Target, a PadR family transcriptional regulator from Clostridia: MTNKSQMLKGILEGCVLKILNDEPCYSGELVVKLKEKGFDTVSEGTLFPMLLRLENKGLFDVERVSNPLGPSRKYYRLNDTGKAELTKFIKEWEEFRSLIDSVLEGKQ

Starting binder, a nanobody: QVQLVESGGGLVQAGGSLRLSCTASGYSISTYHLAWYRQAPGKERELVAAIFSEEDIDYADSVKGRFTISRDNTKNTVSLQMDSLKPEDTAVYYCNAVYVDDSTGWEYEFWGQGTQVTVSS

Predicted starting complex, target first:
């Protein structure tokens, strides 16, 4: 039995980088965009650890916007380091996809 | 409001161990992402360890294999076991808790006051 969520674990970070490169946004907006692309099981809770990791690796310029009544939101923008990481991911994905397609199609 | 109180800091010789503890009051920590950060003089605050779930834990590269984060929801406590301490681990260590509202993306973030860890050579 194939679990689509398990197959997607290894690539979600790259997808997040791509979406943020196309348009900076808040994490709530990122969840919406991912769901529109078919990532139906993502939530703020499942993205928060990933976003924190990527932020701590220095891939984002983050603007924190505060609610006067206490909470805040982070506006995520991919910085130059993050764009380089995205470029690397895209190259690695193309190579990986070609390998997998060759096996699964059986004709390459 | 979540209030976080750290304890367990102090002076220790290089190679020694310390265990930091952070107790939350007012609210259960079970719905929060929990972390330890540290800040050395003249440096920016940096993530040391985060626990998002029992199977989803992060460590800074500089502390991997030496530090262990854990939480006890029954005691409302998150802990950081620090082994094989080095002088470069000297810093104020801060407990951090974050709740993220899934519907809005608003983050409710709380910090402790910090506890000093000093590692002598």
């Amino acid at each position: 039995m194939t679990n689509k969520s398990q197959m997607l674990k290894g690539i979600l970070e790259g997808c997040v980088l791509k979406i943020l490169n196309d348009e900076p946004c808040y994490s709530g907006e990122l969840v919406v965009k991912l769901k529109e692309k078919g990532f139906d099981t993502v939530s703020e809770g499942t993205l928060f650890p990933m976003l924190l990791r990527l932020e701590n690796k220095g891939l984002f310029d983050v603007e924190r916007v505060s609610n006067p009544l206490g909470p805040s939101r982070k506006y995520y923008r991919l910085n130059d380091t993050g764009k380089a990481e995205l470029t690397k991911f895209i190259k690695e994905w193309e190579e990986f996809r070609s390998l997998i397609d060759s096996v699964l199609e059986g004709k390459q | 409001q979540v209030q976080l109180v750290e304890s367990g800091g102090g002076l220790v010789q290089a190679g020694g161990s310390l265990r930091l503890s952070c107790t939350a009051s007012g609210y259960s920590i079970s719905t929060y992402h929990l972390a330890w950060y540290r800040q050395a003089p003249g440096k920016e605050r940096e993530l040391v360890a985060a626990i998002f779930s029992e199977e989803d834990i992060d460590y800074a590269d500089s502390v991997k294999g030496r530090f262990t984060i854990s939480r006890d929801n029954t005691k409302n406590t998150v802990s950081l076991q620090m082994d094989s301490l080095k002088p470069e681990d000297t810093a104020v260590y801060y407990c951090n808790a974050v709740y993220v509202d899934d519907s809005t993306g608003w983050e409710y973030e709380f910090w402790g006051q910090g506890t000093q860890v000093t590692v002598s050579s």

Residues are numbered sequentially along each chain, without an antibody numbering scheme. The site spans a helical stretch of the target, including E44, G45, F48, P49, L52, R53 and N56, and neighboring strands carrying R64 and P71 through K74. The binder meets the helix with all three CDRs and one framework residue, while CDR3 also reaches the strands.

All structures and binding effects here are computed, and none is measured. Each candidate is built on the template, meaning the best design so far, and compared with it.

H33Y in CDR1, together with V98I in CDR3, is expected to leave binding as is. Both positions still touch the target's F48, and the tyrosine adds packing on P49 and a hydrogen bond to the G45 backbone. The binder's G105 loses its backbone hydrogen bond to the target's E44, which may offset the gain.

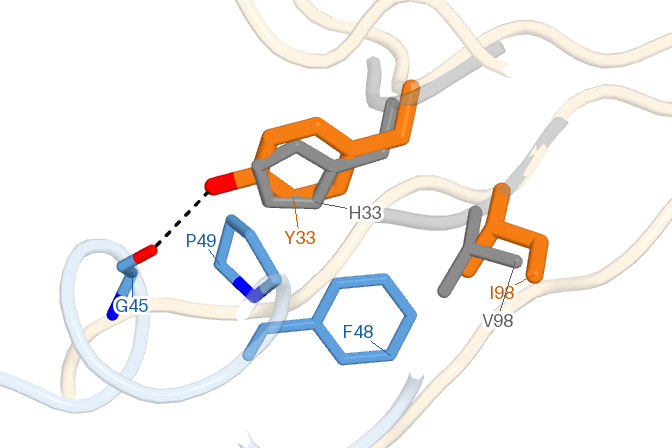
H33Y and V98I near the target's G45, F48 and P49, with old side chains gray, new ones orange and target residues blue. Each close-up shows one of several predicted models, with close polar atoms joined by dashes; the text goes by what most predictions agree on, which may be fewer bonds.

The F52V and D58Q variant, altered twice in CDR2, is predicted to be the weaker binder. The phenylalanine covers the target's F48, P49 and L52, and the aspartate forms a salt bridge with R53. The variant cannot be placed reliably, so lost bulk and lost charge are only possible causes.

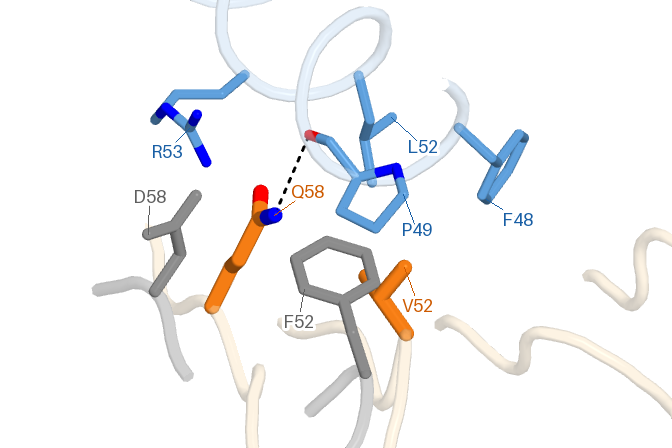
F52V and D58Q near the target's F48, P49, L52 and R53.

If T104R in CDR3 is tested, it should come out level with the template. Threonine and arginine alike only graze the target's E44 and R73, and the new charge finds no salt bridge.

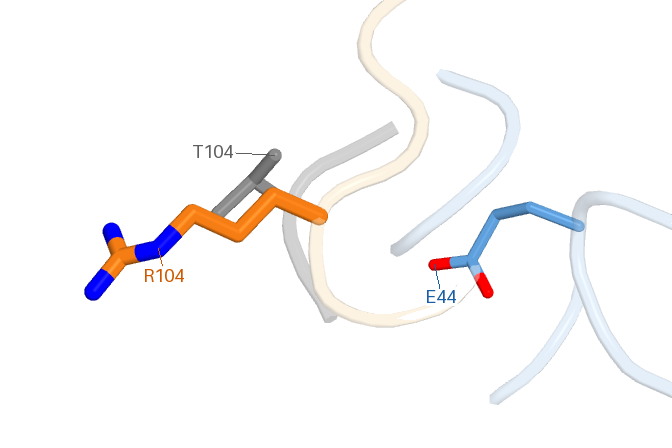
T104R beside the target's E44.

With D58Y, predicted binding improves. The tyrosine gives up the salt bridge to the target's R53 but still packs against it, and donates or accepts a hydrogen bond at N56. The binder's framework L47 gains contact with the target's L52, although G105 loses its bond to E44. A larger side chain with a polar tip seems to suit this end of the helix, and this candidate becomes the template.

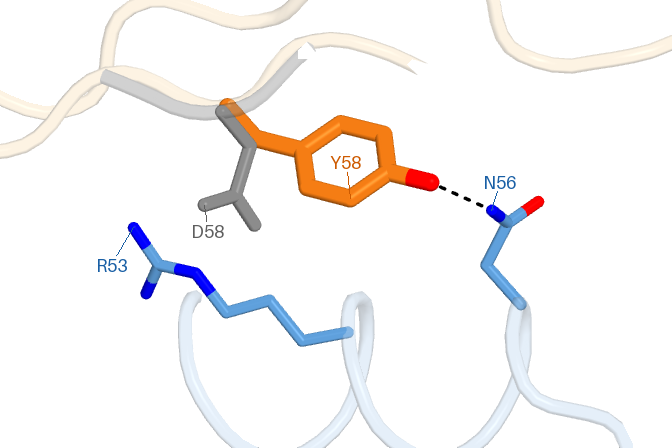
D58Y beside the target's R53 and N56.

T31S with Y58D is expected to weaken binding. Neither residue at CDR1 position 31 holds a lasting contact, so the reversal at 58 is the likelier cause. It restores the salt bridge to the target's R53 but removes the bond to N56 and the contact between binder L47 and target L52.

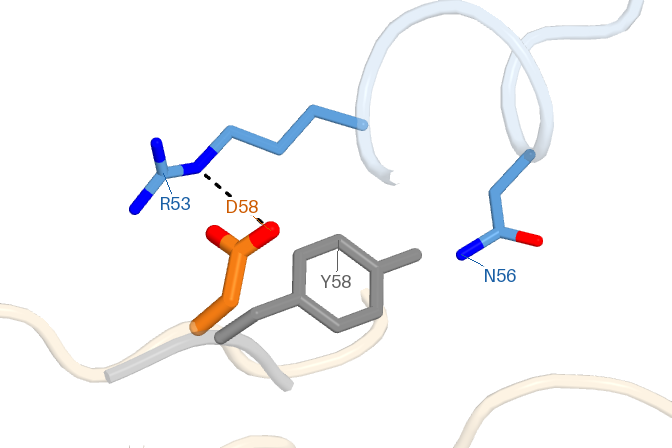
Y58D beside the target's R53 and N56.

The variant carrying D56Q in CDR2 and Y108L in CDR3 is modelled as the weaker binder. Neutral glutamine rests on the target's P49 instead of forming a salt bridge with R53, while leucine still packs on P71. The lost charge pair is a plausible cause, though the smaller side chain at 108 could contribute.

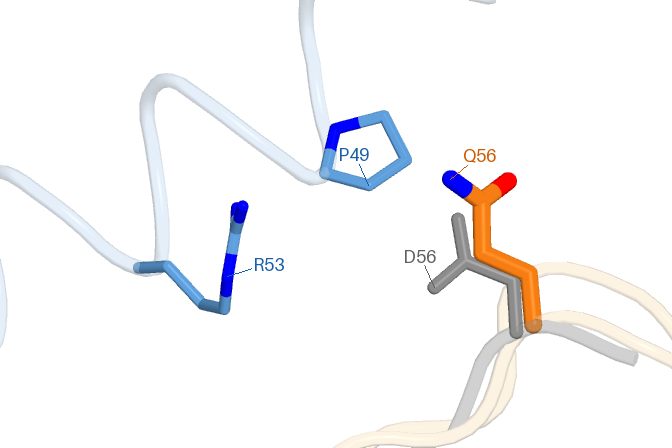
D56Q near the target's P49 and R53.

If H33F and the CDR3 change D102E are tested together, they should come out ahead of the template. Phenylalanine extends the histidine's contact with the target's F48 to G45 and P49. Glutamate, one carbon longer than aspartate, keeps the hydrogen bond to the G45 backbone and adds bonds to S43 and the E44 backbone. Backbone NH groups near the start of a helix are good partners for a carboxylate. Either change could be responsible, and both enter the template.

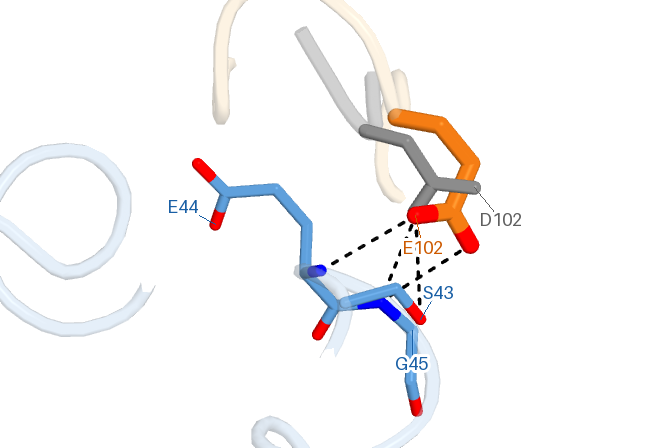
D102E beside the target's S43, E44 and G45.

With I57M in CDR2, computed binding holds steady. Both side chains barely reach the target's R53, so the template keeps its isoleucine.

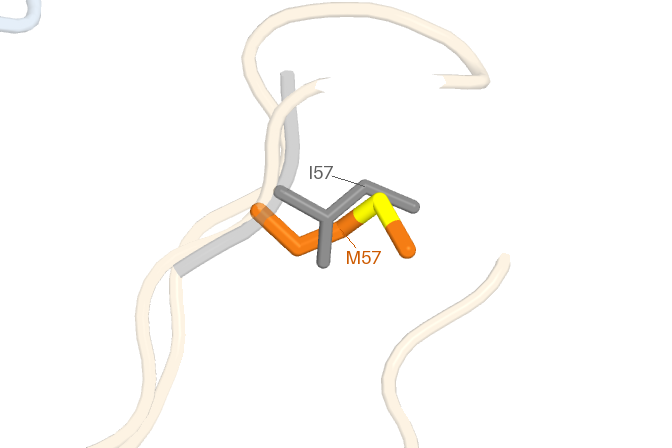
I57M, with no target residue close enough to be drawn.

Y58D on its own is expected to weaken binding. Aspartate regains packing and a salt bridge with the target's R53, but the bond to N56 goes, and the binder's L47 loses touch with both L52 and N56. This isolates the preference for tyrosine: its hydrogen bond and the nearby packing apparently outweigh a charge pair.

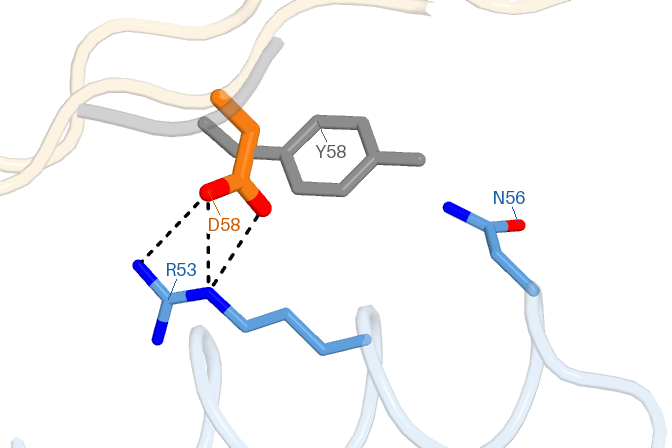
Y58D near the target's R53 and N56.

The D56S and E107K variant is predicted to bind less well than the template. Serine loses the salt bridge to the target's R53. In CDR3, lysine trades glutamate's salt bridges with the target's R64 and K74 for one with E44 and a hydrogen bond to S27, keeping the F48 contact and backbone pairing with S72. The binder's F52 and W106 also lose contact with the target's R53 and N67, respectively. The cost cannot be assigned to either change alone.

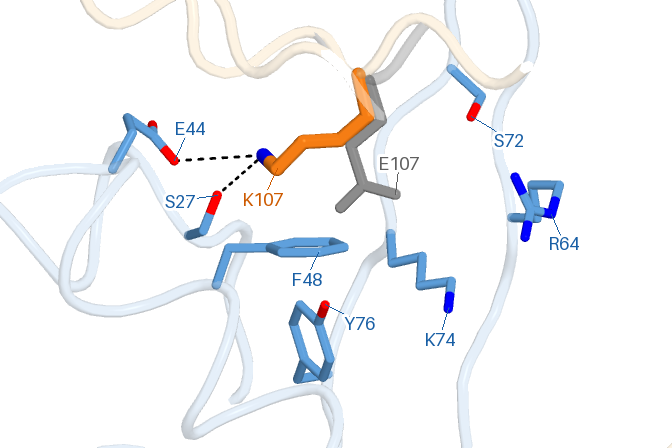
E107K among the target's S27, E44, F48, R64, S72, K74 and Y76.

If D101P and T104R, both in CDR3, are tested as a pair, they should come out ahead of the template. Position 101 goes from grazing the target's E44 to making no stable contact. R104 now makes backbone hydrogen bonds with the target's E44 and R73, despite R73's like charge. The binder's G105 regains its bond to E44 and E102 packs on S43, though E102 sits near E44's like charge and E107 loses its salt bridge to R64.

Since T104R alone made no difference on an earlier template, proline may help by restricting the loop to a suitable shape. D101P is never tried alone, so this remains an inference. Both changes are carried forward.

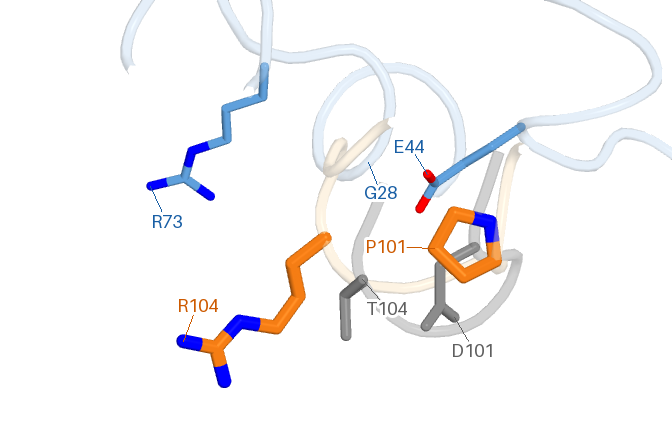
D101P and T104R near the target's G28, E44 and R73.

With S103D in CDR3, predicted binding is about the same. A glancing contact with the target's E44 becomes a backbone hydrogen bond, and the binder's Y58 packs on the target's R53 again. These extra contacts bring no clear benefit, and serine stays.

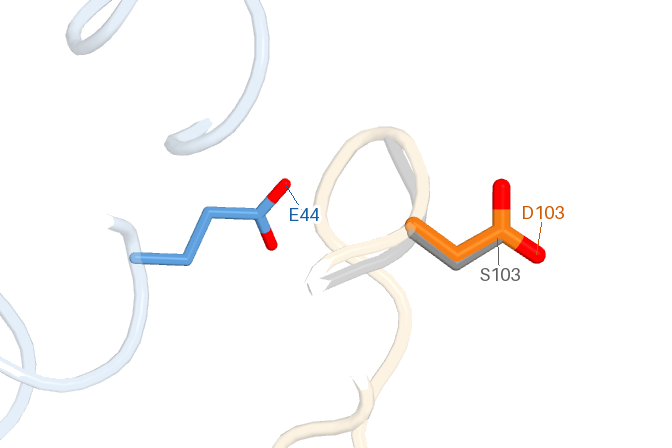
S103D beside the target's E44.

R104Q with G105E is expected to weaken binding sharply. Glutamine loses the backbone bonds to the target's E44 and R73. Glutamate keeps position 105's bond to E44 and forms a salt bridge with R73, but lies near the negative E29. The binder's E102 also loses its S43 packing and E44 backbone bond. Glycine allows backbone shapes that other residues resist, so replacing it may distort the loop, though R104Q could share the blame.

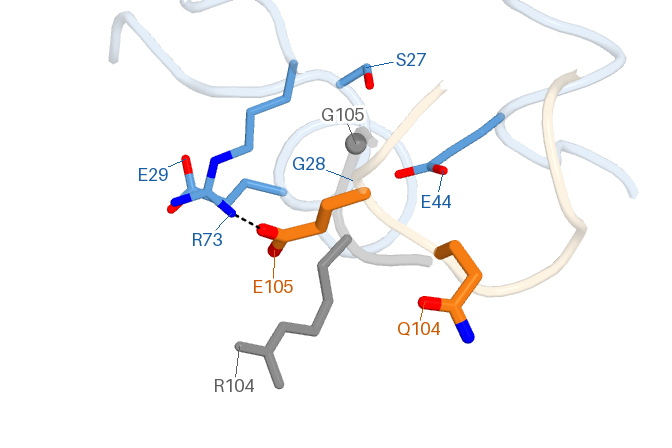
R104Q and G105E near the target's S27, G28, E29, E44 and R73.

The V98Y and G105Y variant is modelled as a much weaker binder. Large rings replace a valine touching the target's F48 and a glycine bonded to E44. Crowding at either position is plausible, but no trustworthy bound arrangement emerges to show it.

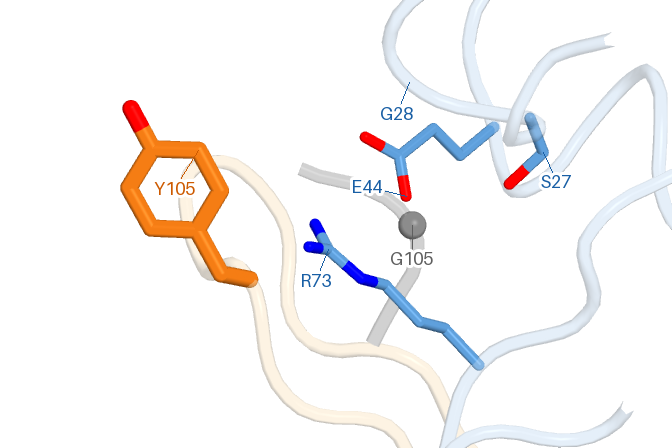
G105Y laid onto the template's pose, near the target's S27, G28, E44 and R73.

If F33L and F52W are tested together, they should fall far behind the template. Leucine keeps the target's F48 and P49 but exchanges G45 for L52. Tryptophan touches G45 and P49, giving up F48, L52 and R53. The binder's D56 loses its salt bridge to R53, and new contacts from Y58 and S103 do not compensate. Shape appears to matter here as well as hydrophobicity.

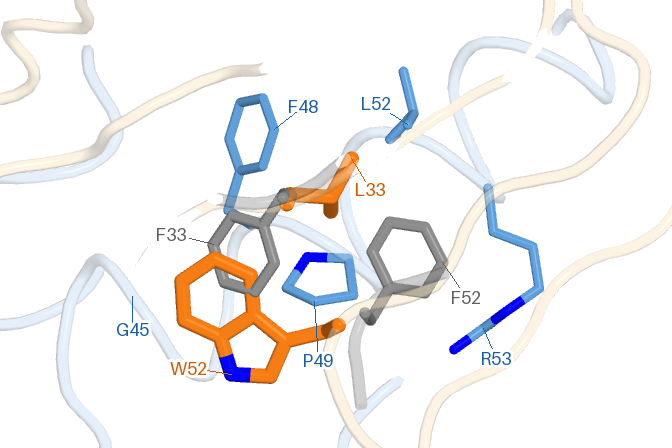
F33L and F52W near the target's G45, F48, P49, L52 and R53.

With E102K, predicted binding weakens. Lysine only brushes the target's E44, and the hydrogen bonds to S43 and the E44 and G45 backbone disappear. A positive charge might look attractive beside E44, but lysine cannot accept those bonds as glutamate does.

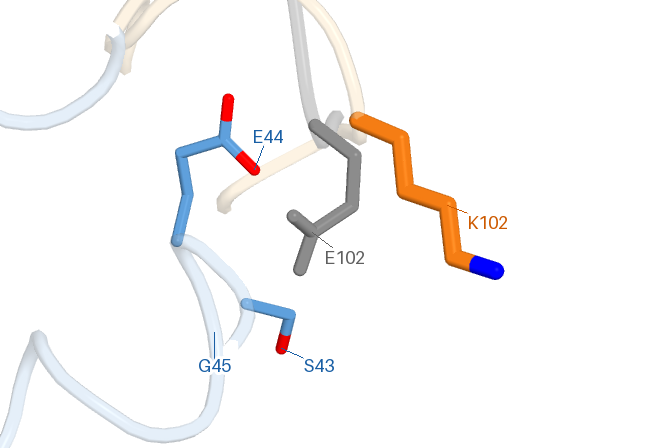
E102K beside the target's S43, E44 and G45.

The best design overall carries H33F, D58Y, D101P, D102E and T104R. It is predicted to bind far better than the start, with a confidently modelled interface: QVQLVESGGGLVQAGGSLRLSCTASGYSISTYFLAWYRQAPGKERELVAAIFSEEDIYYADSVKGRFTISRDNTKNTVSLQMDSLKPEDTAVYYCNAVYVPESRGWEYEFWGQGTQVTVSS

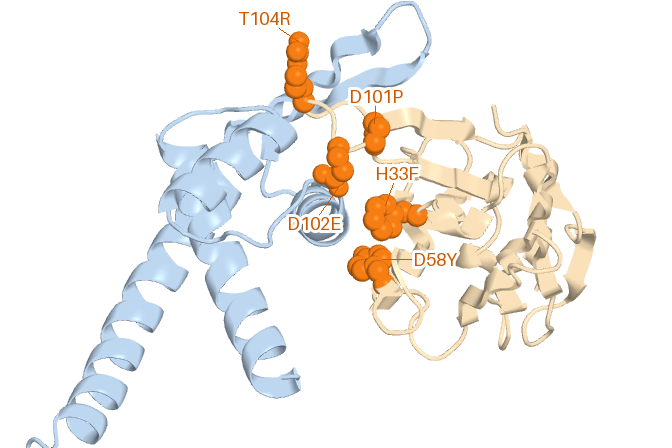
The final complex, with the target pale blue, the binder pale orange and side chains that differ from the start as orange spheres.

Against this target, the predictions favor nonpolar cover for F48, P49 and L52, supplied by the binder's F33 and F52 with help from V98, V100 and L47. Single changes support tyrosine over aspartate at binder position 58, facing the target's N56, and glutamate over lysine at 102, facing S43 through G45. Paired changes suggest keeping the binder's D56 against the target's R53, and a loop with P101, R104 and G105 that makes backbone bonds to the target. Along the target's strands, the design retains the binder's W106 and Y108 on P71, E107 paired with the S72 backbone, and E109 against R64, though none is tested alone.

The predictions discourage resizing the rings at binder positions 33 and 52 together and, less certainly, replacing G105 or removing the acids at 56 and 107. They also caution against choosing a residue for its charge alone, since a new salt bridge can cost better-placed hydrogen bonds and packing.